Sequence changes in a minibinder directed at MjaVIP

The starting design was an 83-residue, three-helix minibinder modelled against a largely helical surface of MjaVIP, a putative type II restriction enzyme from Methanocaldococcus jannaschii. All structures and mutation effects were computed predictions, not measurements.

Target sequence: MLHFGGFIMEINHISKILEKEREEYIRNKVEEYLKQGFSKDDAVNKANQSWRTYIGHRIQDVIYNLLKKFLKDSGLKVTTDKALNNRNLPEELDKVKRLIAINYGEYLFLPDADVIVYKVENNDIKIIAIISVKNSFRERRFETTYWKLKLKESPVTSHIKVFLATPDKDNEISYKCPNGKPKKMRIILEYELDGIYFLKEDFEETEKAKHFGKIVEDIIEISKKL

Starting binder sequence: SEEEEKILELLWKALFLLWEARYLAEKGDYEEAIKKLEEAVKLLEEALKIAKELGNEELIKLVEDLLKRVKELIEEIKKKLEE

Predicted complex (target, then binder):
């Protein structure tokens, strides 16, 4: 297996690219809000909130497109929570939605899964994995682990792998504590989830914590066992 | 600015190609990995041209560093292919 030092440098560049994109985005949004009559302080706060939504969607789109492209030749299909929330679903996606839904008595809810990987065999649909995409962990740190635990409660959904994909912008789970031990959030996420896939190189690789480039091979291997 | 937004878009596209190339190289598909990296070089050269026209030294350095690393990666994979 070939390991390239150049990919370490690419990931360091992703952090710099993200910061430059943030600077440009914030500047443009502040100008927009000032033209709408907001104070400078309000414009800055609104721009920061808008940025968090924007970057989350942008990273999700990158991950979706990578998976869709690379899994196509393996007979695996990819969809998103946005697509499943449409009211007029094609029959295939309606089946996908029902297969991942969590039962809360008279209510059915979708787990917060940004990207869903499934396969179709003889009109049967098998859900392989869901991927939660997080840029940072400032809020809802353990939402992904909650959904993993809920999926494990039913024999119908317990096989579904739950992955976290992240650039870990603020180094909240990739960096260690000053004493050299993993941070508590990293320990819990890695223990509970089926995998953490980093859009950066600066982290300790483990059986469950890998560079995002490994996710395609892992999903394909899982699909062969189903 | 519009030009800075274009540079960032090109940088994201180049990073996407680098992730594709990493995947391909790990599977041993070295020739296809090189093709993806060469596409990334073209995008980075376009981004560098725009960054130089702007005179934005921070963006110029960012693009030059990435371009240098992508070209080095191409040569590393070519050596593996010749072995």
């Amino acid at each position: 297996m070939l390991h390239f030092g150049g990919f370490i440098m690419e990931i360091n560049h992703i952090s710099k690219i993200l910061e430059k994109e943030r600077e440009e985005y914030i500047r443009n949004k502040v100008e927009e809000y000032l033209k709408q009559g907001f104070s400078k302080d309000d414009a800055v706060n609104k721009a920061n909130q808008s940025w968090r939504t924007y970057i989350g969607h942008r990273i999700q789109d990158v991950i979706y497109n990578l998976l869709k492209k690379f899994l196509k030749d393996s007979g695996l299909k990819v969809t998103t929570d946005k697509a499943l929330n449409n009211r007029n679903l094609p029959e295939e996606l309606d089946k996908v939605k029902r297969l991942i839904a969590i039962n809360y008595g008279e209510y059915l809810f979708l787990p917060d899964a940004d990207v869903i990987v499934y396969k179709v065999e003889n009109n049967d649909i098998k859900i392989i994995a869901i991927i939660s995409v997080k840029n940072s962990f400032r809020e809802r740190r353990f939402e992904t682990t909650y959904w993993k635990l809920k999926l494990k409660e039913s024999p119908v959904t317990s096989h579904i792998k739950v992955f976290l994909a992240t650039p870990d912008k603020d180094n909240e789970i990739s960096y260690k504590c000053p004493n050299g031990k993993p941070k508590k959030m990293r320990i819990i996420l890695e223990y509970e989830l089926d995998g953490i896939y980093f859009l950066k190189e600066d982290f300790e690789e483990t059986e469950k914590a890998k560079h995002f480039g490994k996710i395609v091979e892992d999903i394909i291997e899982i699909s062969k066992k189903l | 600015s519009e030009e800075e937004e274009k540079i960032l878009e090109l940088l994201w596209k180049a990073l996407f190609l680098l992730w594709e190339a990493r995947y391909l190289a790990e599977k041993g598909d070295y020739e296809e990995a090189i093709k993806k990296l060469e596409e990334a070089v073209k995008l980075l050269e376009e981004a560098l041209k725009i960054a130089k026209e702007l005179g934005n030294e921070e963006l110029i350095k960012l693009v030059e560093d990435l371009l240098k690393r992508v070209k080095e990666l191409i040569e590393e994979i070519k050596k593996k292919l010749e072995e």

Binder helix 1 made most of the contacts, laying Trp12, Leu15, Phe16, Trp19 and Tyr23 along a hydrophobic stretch that included target Ile14, Leu18, Leu66 and Phe70. Helix 3 ran beside it against the target's N-terminal region, and helix 2 contributed little. Each trial began from the best design so far, termed the parent sequence.

Trial 1. Binder aspartate 65, which grazed target His13 from helix 3, was changed to asparagine. The sequence containing this mutation was predicted to bind about as tightly as the parent sequence and was not kept. Asn65 also only brushed the histidine, suggesting that the negative charge mattered little at this marginal contact.

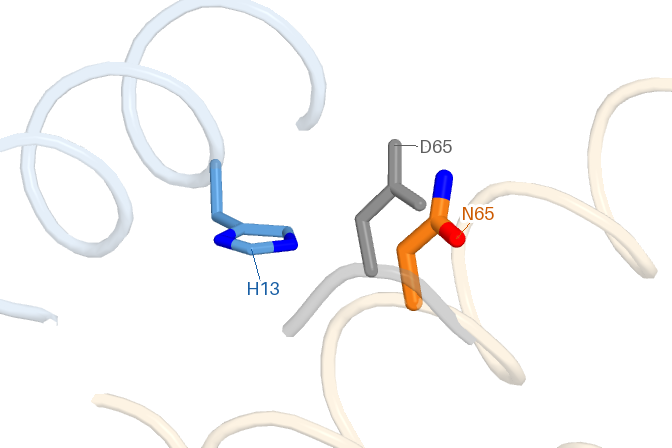
Binder aspartate 65 (gray) to asparagine (orange), beside target His13 (blue). Only one of the repeated predictions is pictured each time, with dashes for its possible hydrogen bonds; some don't hold up in repeat predictions, and the text doesn't count them.

Trial 2. Binder tryptophan 19 in helix 1 was changed to phenylalanine. The tryptophan had hydrogen-bonded to target Glu10 and rested against Ile14, Val62, Leu66 and Leu199. The resulting binder was modelled to engage the target about as tightly as the parent sequence, which was retained. In a shifted pose, Phe19 met target Phe7, Glu10, Ile14, Leu66 and Phe70. The indole hydrogen bond therefore appeared dispensable.

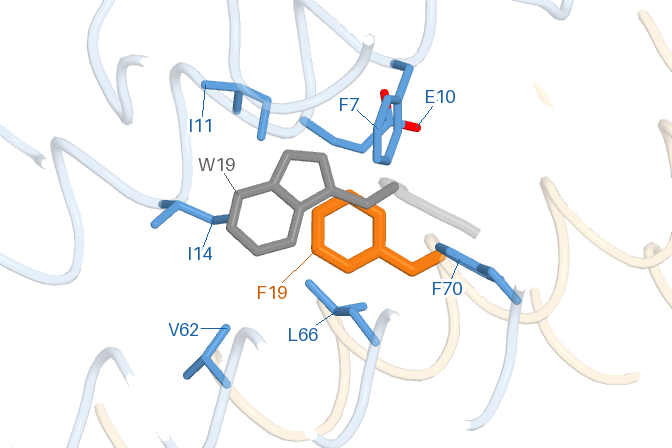
Binder tryptophan 19 to phenylalanine, among target Phe7, Glu10, Ile14, Leu66 and Phe70.

Trial 3. Binder aspartate 65, at the fringe of target His13, was changed to arginine. This mutation impaired predicted binding and was discarded. The binder could not be placed reliably, so no contacts were available to explain the loss.

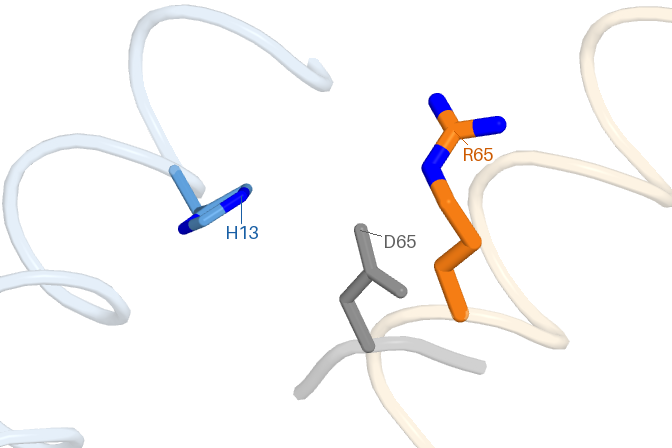
Binder aspartate 65 to arginine, with target His13.

Trial 4. Two mutations were combined in binder helix 1: tryptophan 19 to phenylalanine and tyrosine 23 to phenylalanine. Trp19 had reached target Glu10, Ile14, Val62, Leu66 and Leu199, while Tyr23 had touched target Phe70 and Val216. The sequence containing both was predicted to bind far more tightly and became the parent sequence. Phe19 lay against target Leu66, Leu199 and Phe212, and Phe23 nestled among target Leu66, Phe70, Phe212, Gly213, Ile215 and Val216. Burying an unpaired hydroxyl is costly, so its removal probably let the ring enter this nonpolar pocket. Because Phe19 alone had been neutral, the comparison pointed to Phe23, possibly helped by its partner.

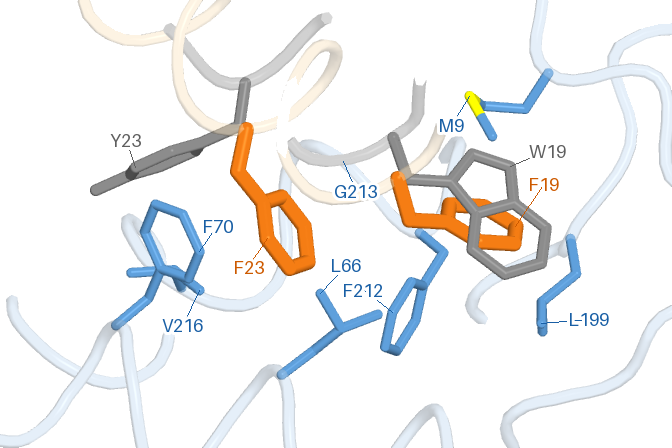
Binder tryptophan 19 and tyrosine 23 each to phenylalanine, with target Leu66, Phe70, Leu199, Phe212 and Val216.

Trial 5. In binder helix 1, leucine 8 was changed to tyrosine and arginine 22 to leucine. Leu8 had touched target Glu21. Arg22 had lain against target Phe4 and Phe7, with a salt bridge to Glu201 and a hydrogen bond to His211. The binder bearing both mutations had about the same predicted affinity as the parent sequence and was set aside. Tyr8 added a hydrogen bond to target Glu24, while Leu22 kept only the two phenylalanine contacts. The arginine's polar interactions were apparently either unimportant or offset by gains elsewhere.

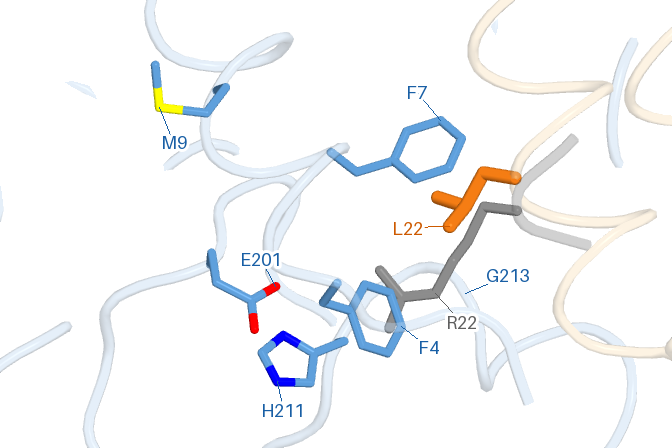
Binder arginine 22 to leucine, with target Phe4, Phe7, Glu201 and His211.

Trial 6. In binder helix 1, glutamate 5 was changed to arginine, phenylalanine 19 to tryptophan and phenylalanine 23 to tyrosine. Glu5 had lacked a stable partner, whereas both rings had contacted target Leu66 and Phe212. Together, the mutations greatly impaired predicted binding and were dropped. Arg5 formed a salt bridge with target Glu24, but the binder shifted, both rings lost target Phe212, and Tyr23 held only target Phe70. Withdrawal from the pocket probably outweighed the new charge pair.

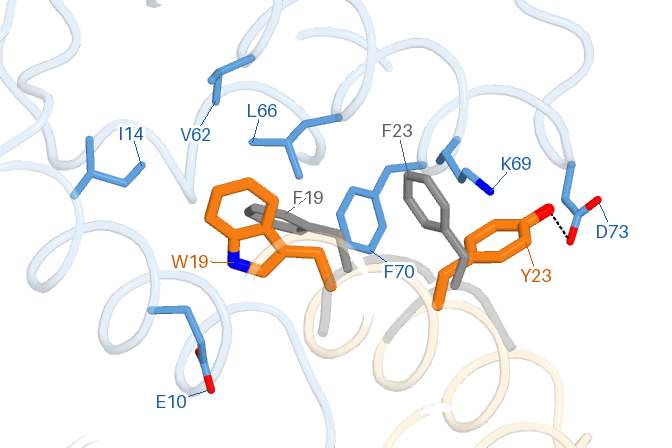
Binder phenylalanine 19 to tryptophan and phenylalanine 23 to tyrosine, with the old binder superposed on the new pose near target Ile14, Val62, Leu66 and Phe70.

Trial 7. Binder phenylalanine 19 was changed to tryptophan, phenylalanine 23 to tyrosine and glutamate 72 to tyrosine. The rings had adjoined target Leu66 and Phe212, and Glu72 in helix 3 had made no persistent contact. This sequence was predicted to bind far more loosely, leaving the parent sequence in place. Tyr72 reached target Phe7, but the pose moved and neither Trp19 nor Tyr23 touched target Phe212. The resemblance to trial 6 implicated the two shared reversions.

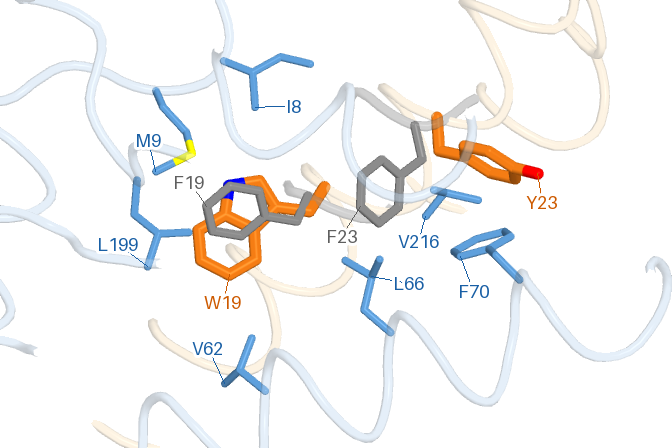
Binder phenylalanine 19 to tryptophan and phenylalanine 23 to tyrosine, with target Met9, Leu66, Phe70, Leu199 and Val216.

Trial 8. The binder received five mutations: leucine 8 to tyrosine, phenylalanine 19 to tryptophan, arginine 22 to leucine, leucine 43 to glutamate and aspartate 65 to arginine. Leu8 had touched target Glu21; Phe19, target Leu66, Leu199 and Phe212; and Arg22, target Phe4, Phe7, Glu201 and His211. Asp65 had grazed target His13, and Leu43 in helix 2 had no regular target partner. The new binder was modelled to engage the target more tightly and became the parent sequence. Trp19 kept the phenylalanine's contacts and added target Ile11 and His211, while Leu22 met target Phe4, Phe7 and Ile11. Tyr8 lay along target Lys20 and Glu21, Arg65 leaned on target His13, and Glu43 stayed uninvolved. Fuller hydrophobic packing around target Ile11 may have helped, but no single mutation could be credited. Both Trp19 and Arg65 had appeared in poorer variants, suggesting that their effects depended on context.

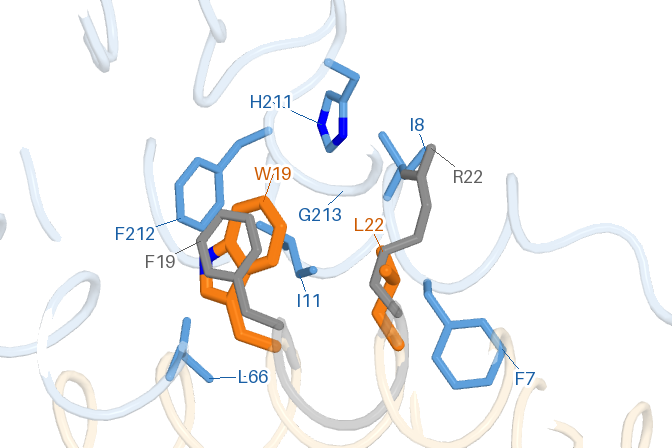
Binder phenylalanine 19 to tryptophan and arginine 22 to leucine, with target Phe7, Ile11, Leu66, His211 and Phe212.

Trial 9. In binder helix 1, glutamate 5 was changed to arginine and leucine 15 to phenylalanine. Glu5 had hydrogen-bonded to target Asn28 near Glu24, and Leu15 had contacted target Ile14 and Leu18. The pair had essentially no effect on predicted binding and was not kept. Phe15 touched target Ile14 and Ile17, while Arg5 approached target Arg58, perhaps trading one charge repulsion for another.

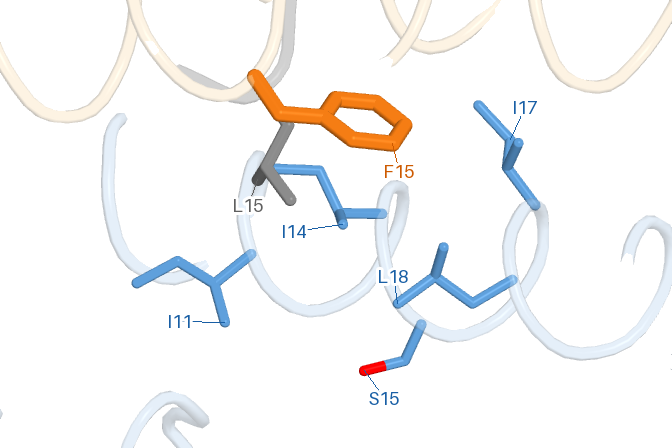
Binder leucine 15 to phenylalanine, with target Ile14, Ile17 and Leu18.

Trial 10. Binder isoleucine 50, a helix 2 residue without lasting target contact, was changed to lysine. The sequence containing it bound with roughly unchanged tightness in the prediction and was not adopted. Lys50 likewise stayed off the interface, which probably explained the tolerance.

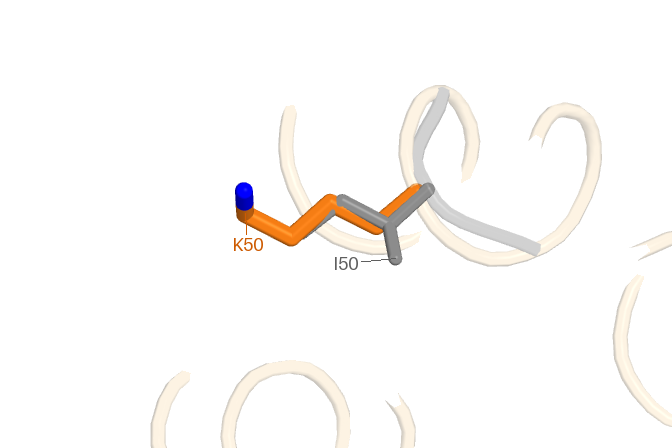
Binder isoleucine 50 to lysine, with no target residue near enough to draw.

Trial 11. In binder helix 1, phenylalanine 16 was changed to valine and phenylalanine 23 to histidine. Phe16 had covered target Val62, Asn65 and Leu66, and Phe23 had filled the pocket beside target Phe212. This binder was predicted to engage the target far less tightly than the parent sequence and was rejected. The pose shifted, Val16 lost target Asn65, and His23 retained only target Phe70 and Val216. Histidine, like tyrosine, may have been too polar for the pocket, although the smaller valine could also have contributed.

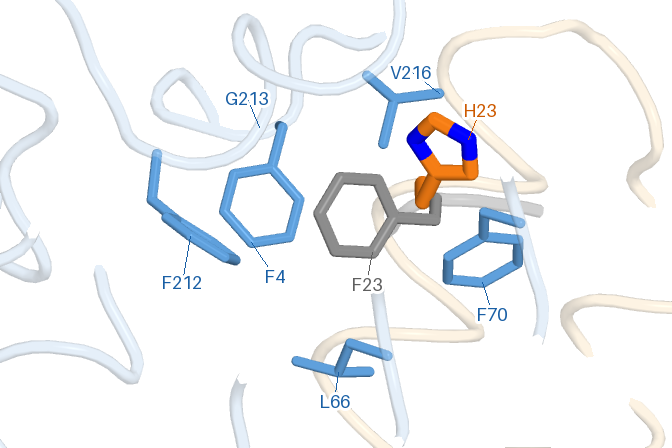
Binder phenylalanine 23 to histidine, with target Leu66, Phe70, Phe212 and Val216.

Trial 12. Binder glutamate 5 was changed to arginine, leucine 15 to phenylalanine and glutamate 72 to lysine. Glu5 had adjoined target Glu24 and Asn28, Leu15 had touched target Ile14 and Leu18, and Glu72 had no consistent target partner. The mutations slightly improved predicted binding and were carried forward. Phe15 spread across target Ile14, Ser15, Leu18 and Val62, while neither Arg5 nor Lys72 held a contact. The larger ring may have filled the interface better, yet trial 9, lacking only Lys72, had been neutral. The contacts did not reveal how the lysine might matter.

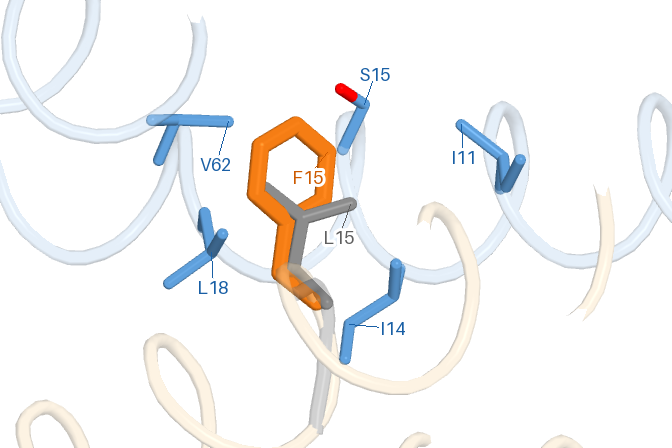
Binder leucine 15 to phenylalanine, with target Ile14, Ser15, Leu18 and Val62.

Trial 13. Binder isoleucine 50, still off the interface, was changed to lysine in the new parent sequence. The variant was predicted to bind about as tightly and was not kept. Lys50 again found no target partner, consistent with trial 10.

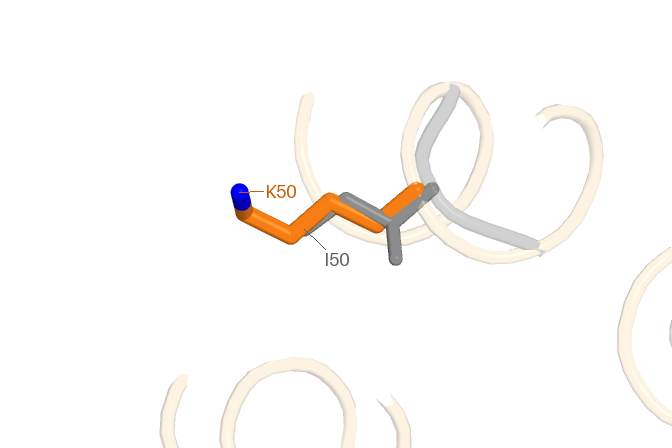
Binder isoleucine 50 to lysine, with no target residue in drawing range.

Trial 14. Binder leucine 66 in helix 3, which rested on target His13, Ile14 and Ile17, was changed to serine. The binder bearing it was modelled to engage the target about as tightly as the parent sequence, which was retained. Ser66 only skimmed target Glu10, Ile14 and Ile17, suggesting that this flanking contact contributed little.

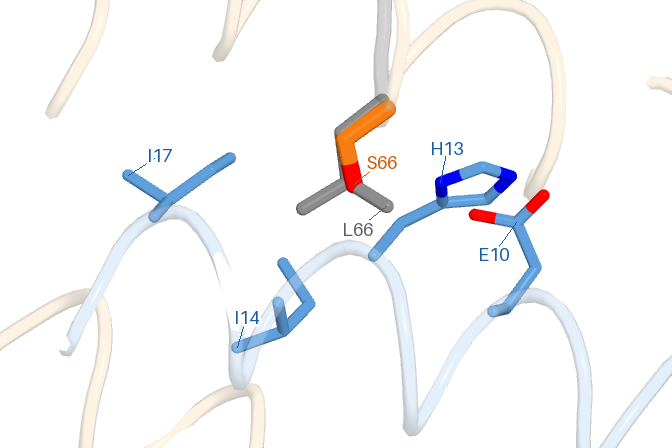
Binder leucine 66 to serine, with target Glu10, His13, Ile14 and Ile17.

The best design came from trial 12. It had a confidently modelled interface and was predicted to bind far more tightly than the starting design, from which it differed by Arg5, Tyr8, Phe15, Leu22, Phe23, Glu43, Arg65 and Lys72.

Final binder sequence: SEEERKIYELLWKAFFLLWEALFLAEKGDYEEAIKKLEEAVKELEEALKIAKELGNEELIKLVERLLKRVKKLIEEIKKKLEE

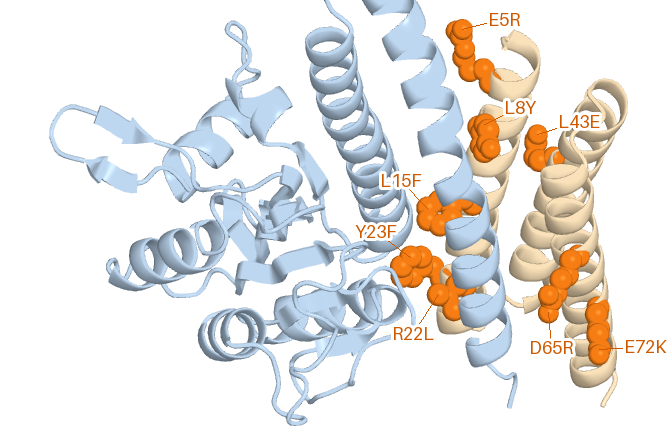
The final complex, with the target pale blue, the binder pale orange and side chains that differ from the start as orange spheres.

Overall, the predictions favored a continuous aromatic and aliphatic face on binder helix 1. The clearest preference was for phenylalanine at position 23, enclosed by target Leu66, Phe70, Phe212, Gly213 and Val216. With that ring present, binder position 19 accepted phenylalanine or tryptophan. Binder Trp12, Phe16 and either leucine or phenylalanine at 15 extended the face over target Ile14, Leu18 and Val62, while leucine at 22 suited target Phe4, Phe7 and Ile11. Salt bridges, including binder Glu9 to target Arg58 and binder Glu20 to target Lys69, bordered this core but were not tested. Binder positions 50 and 66 tolerated polar replacements, and arginine at 65 was unfavorable when introduced alone. The changes to avoid were chiefly those combinations that put a more polar ring, tyrosine or histidine, at binder position 23.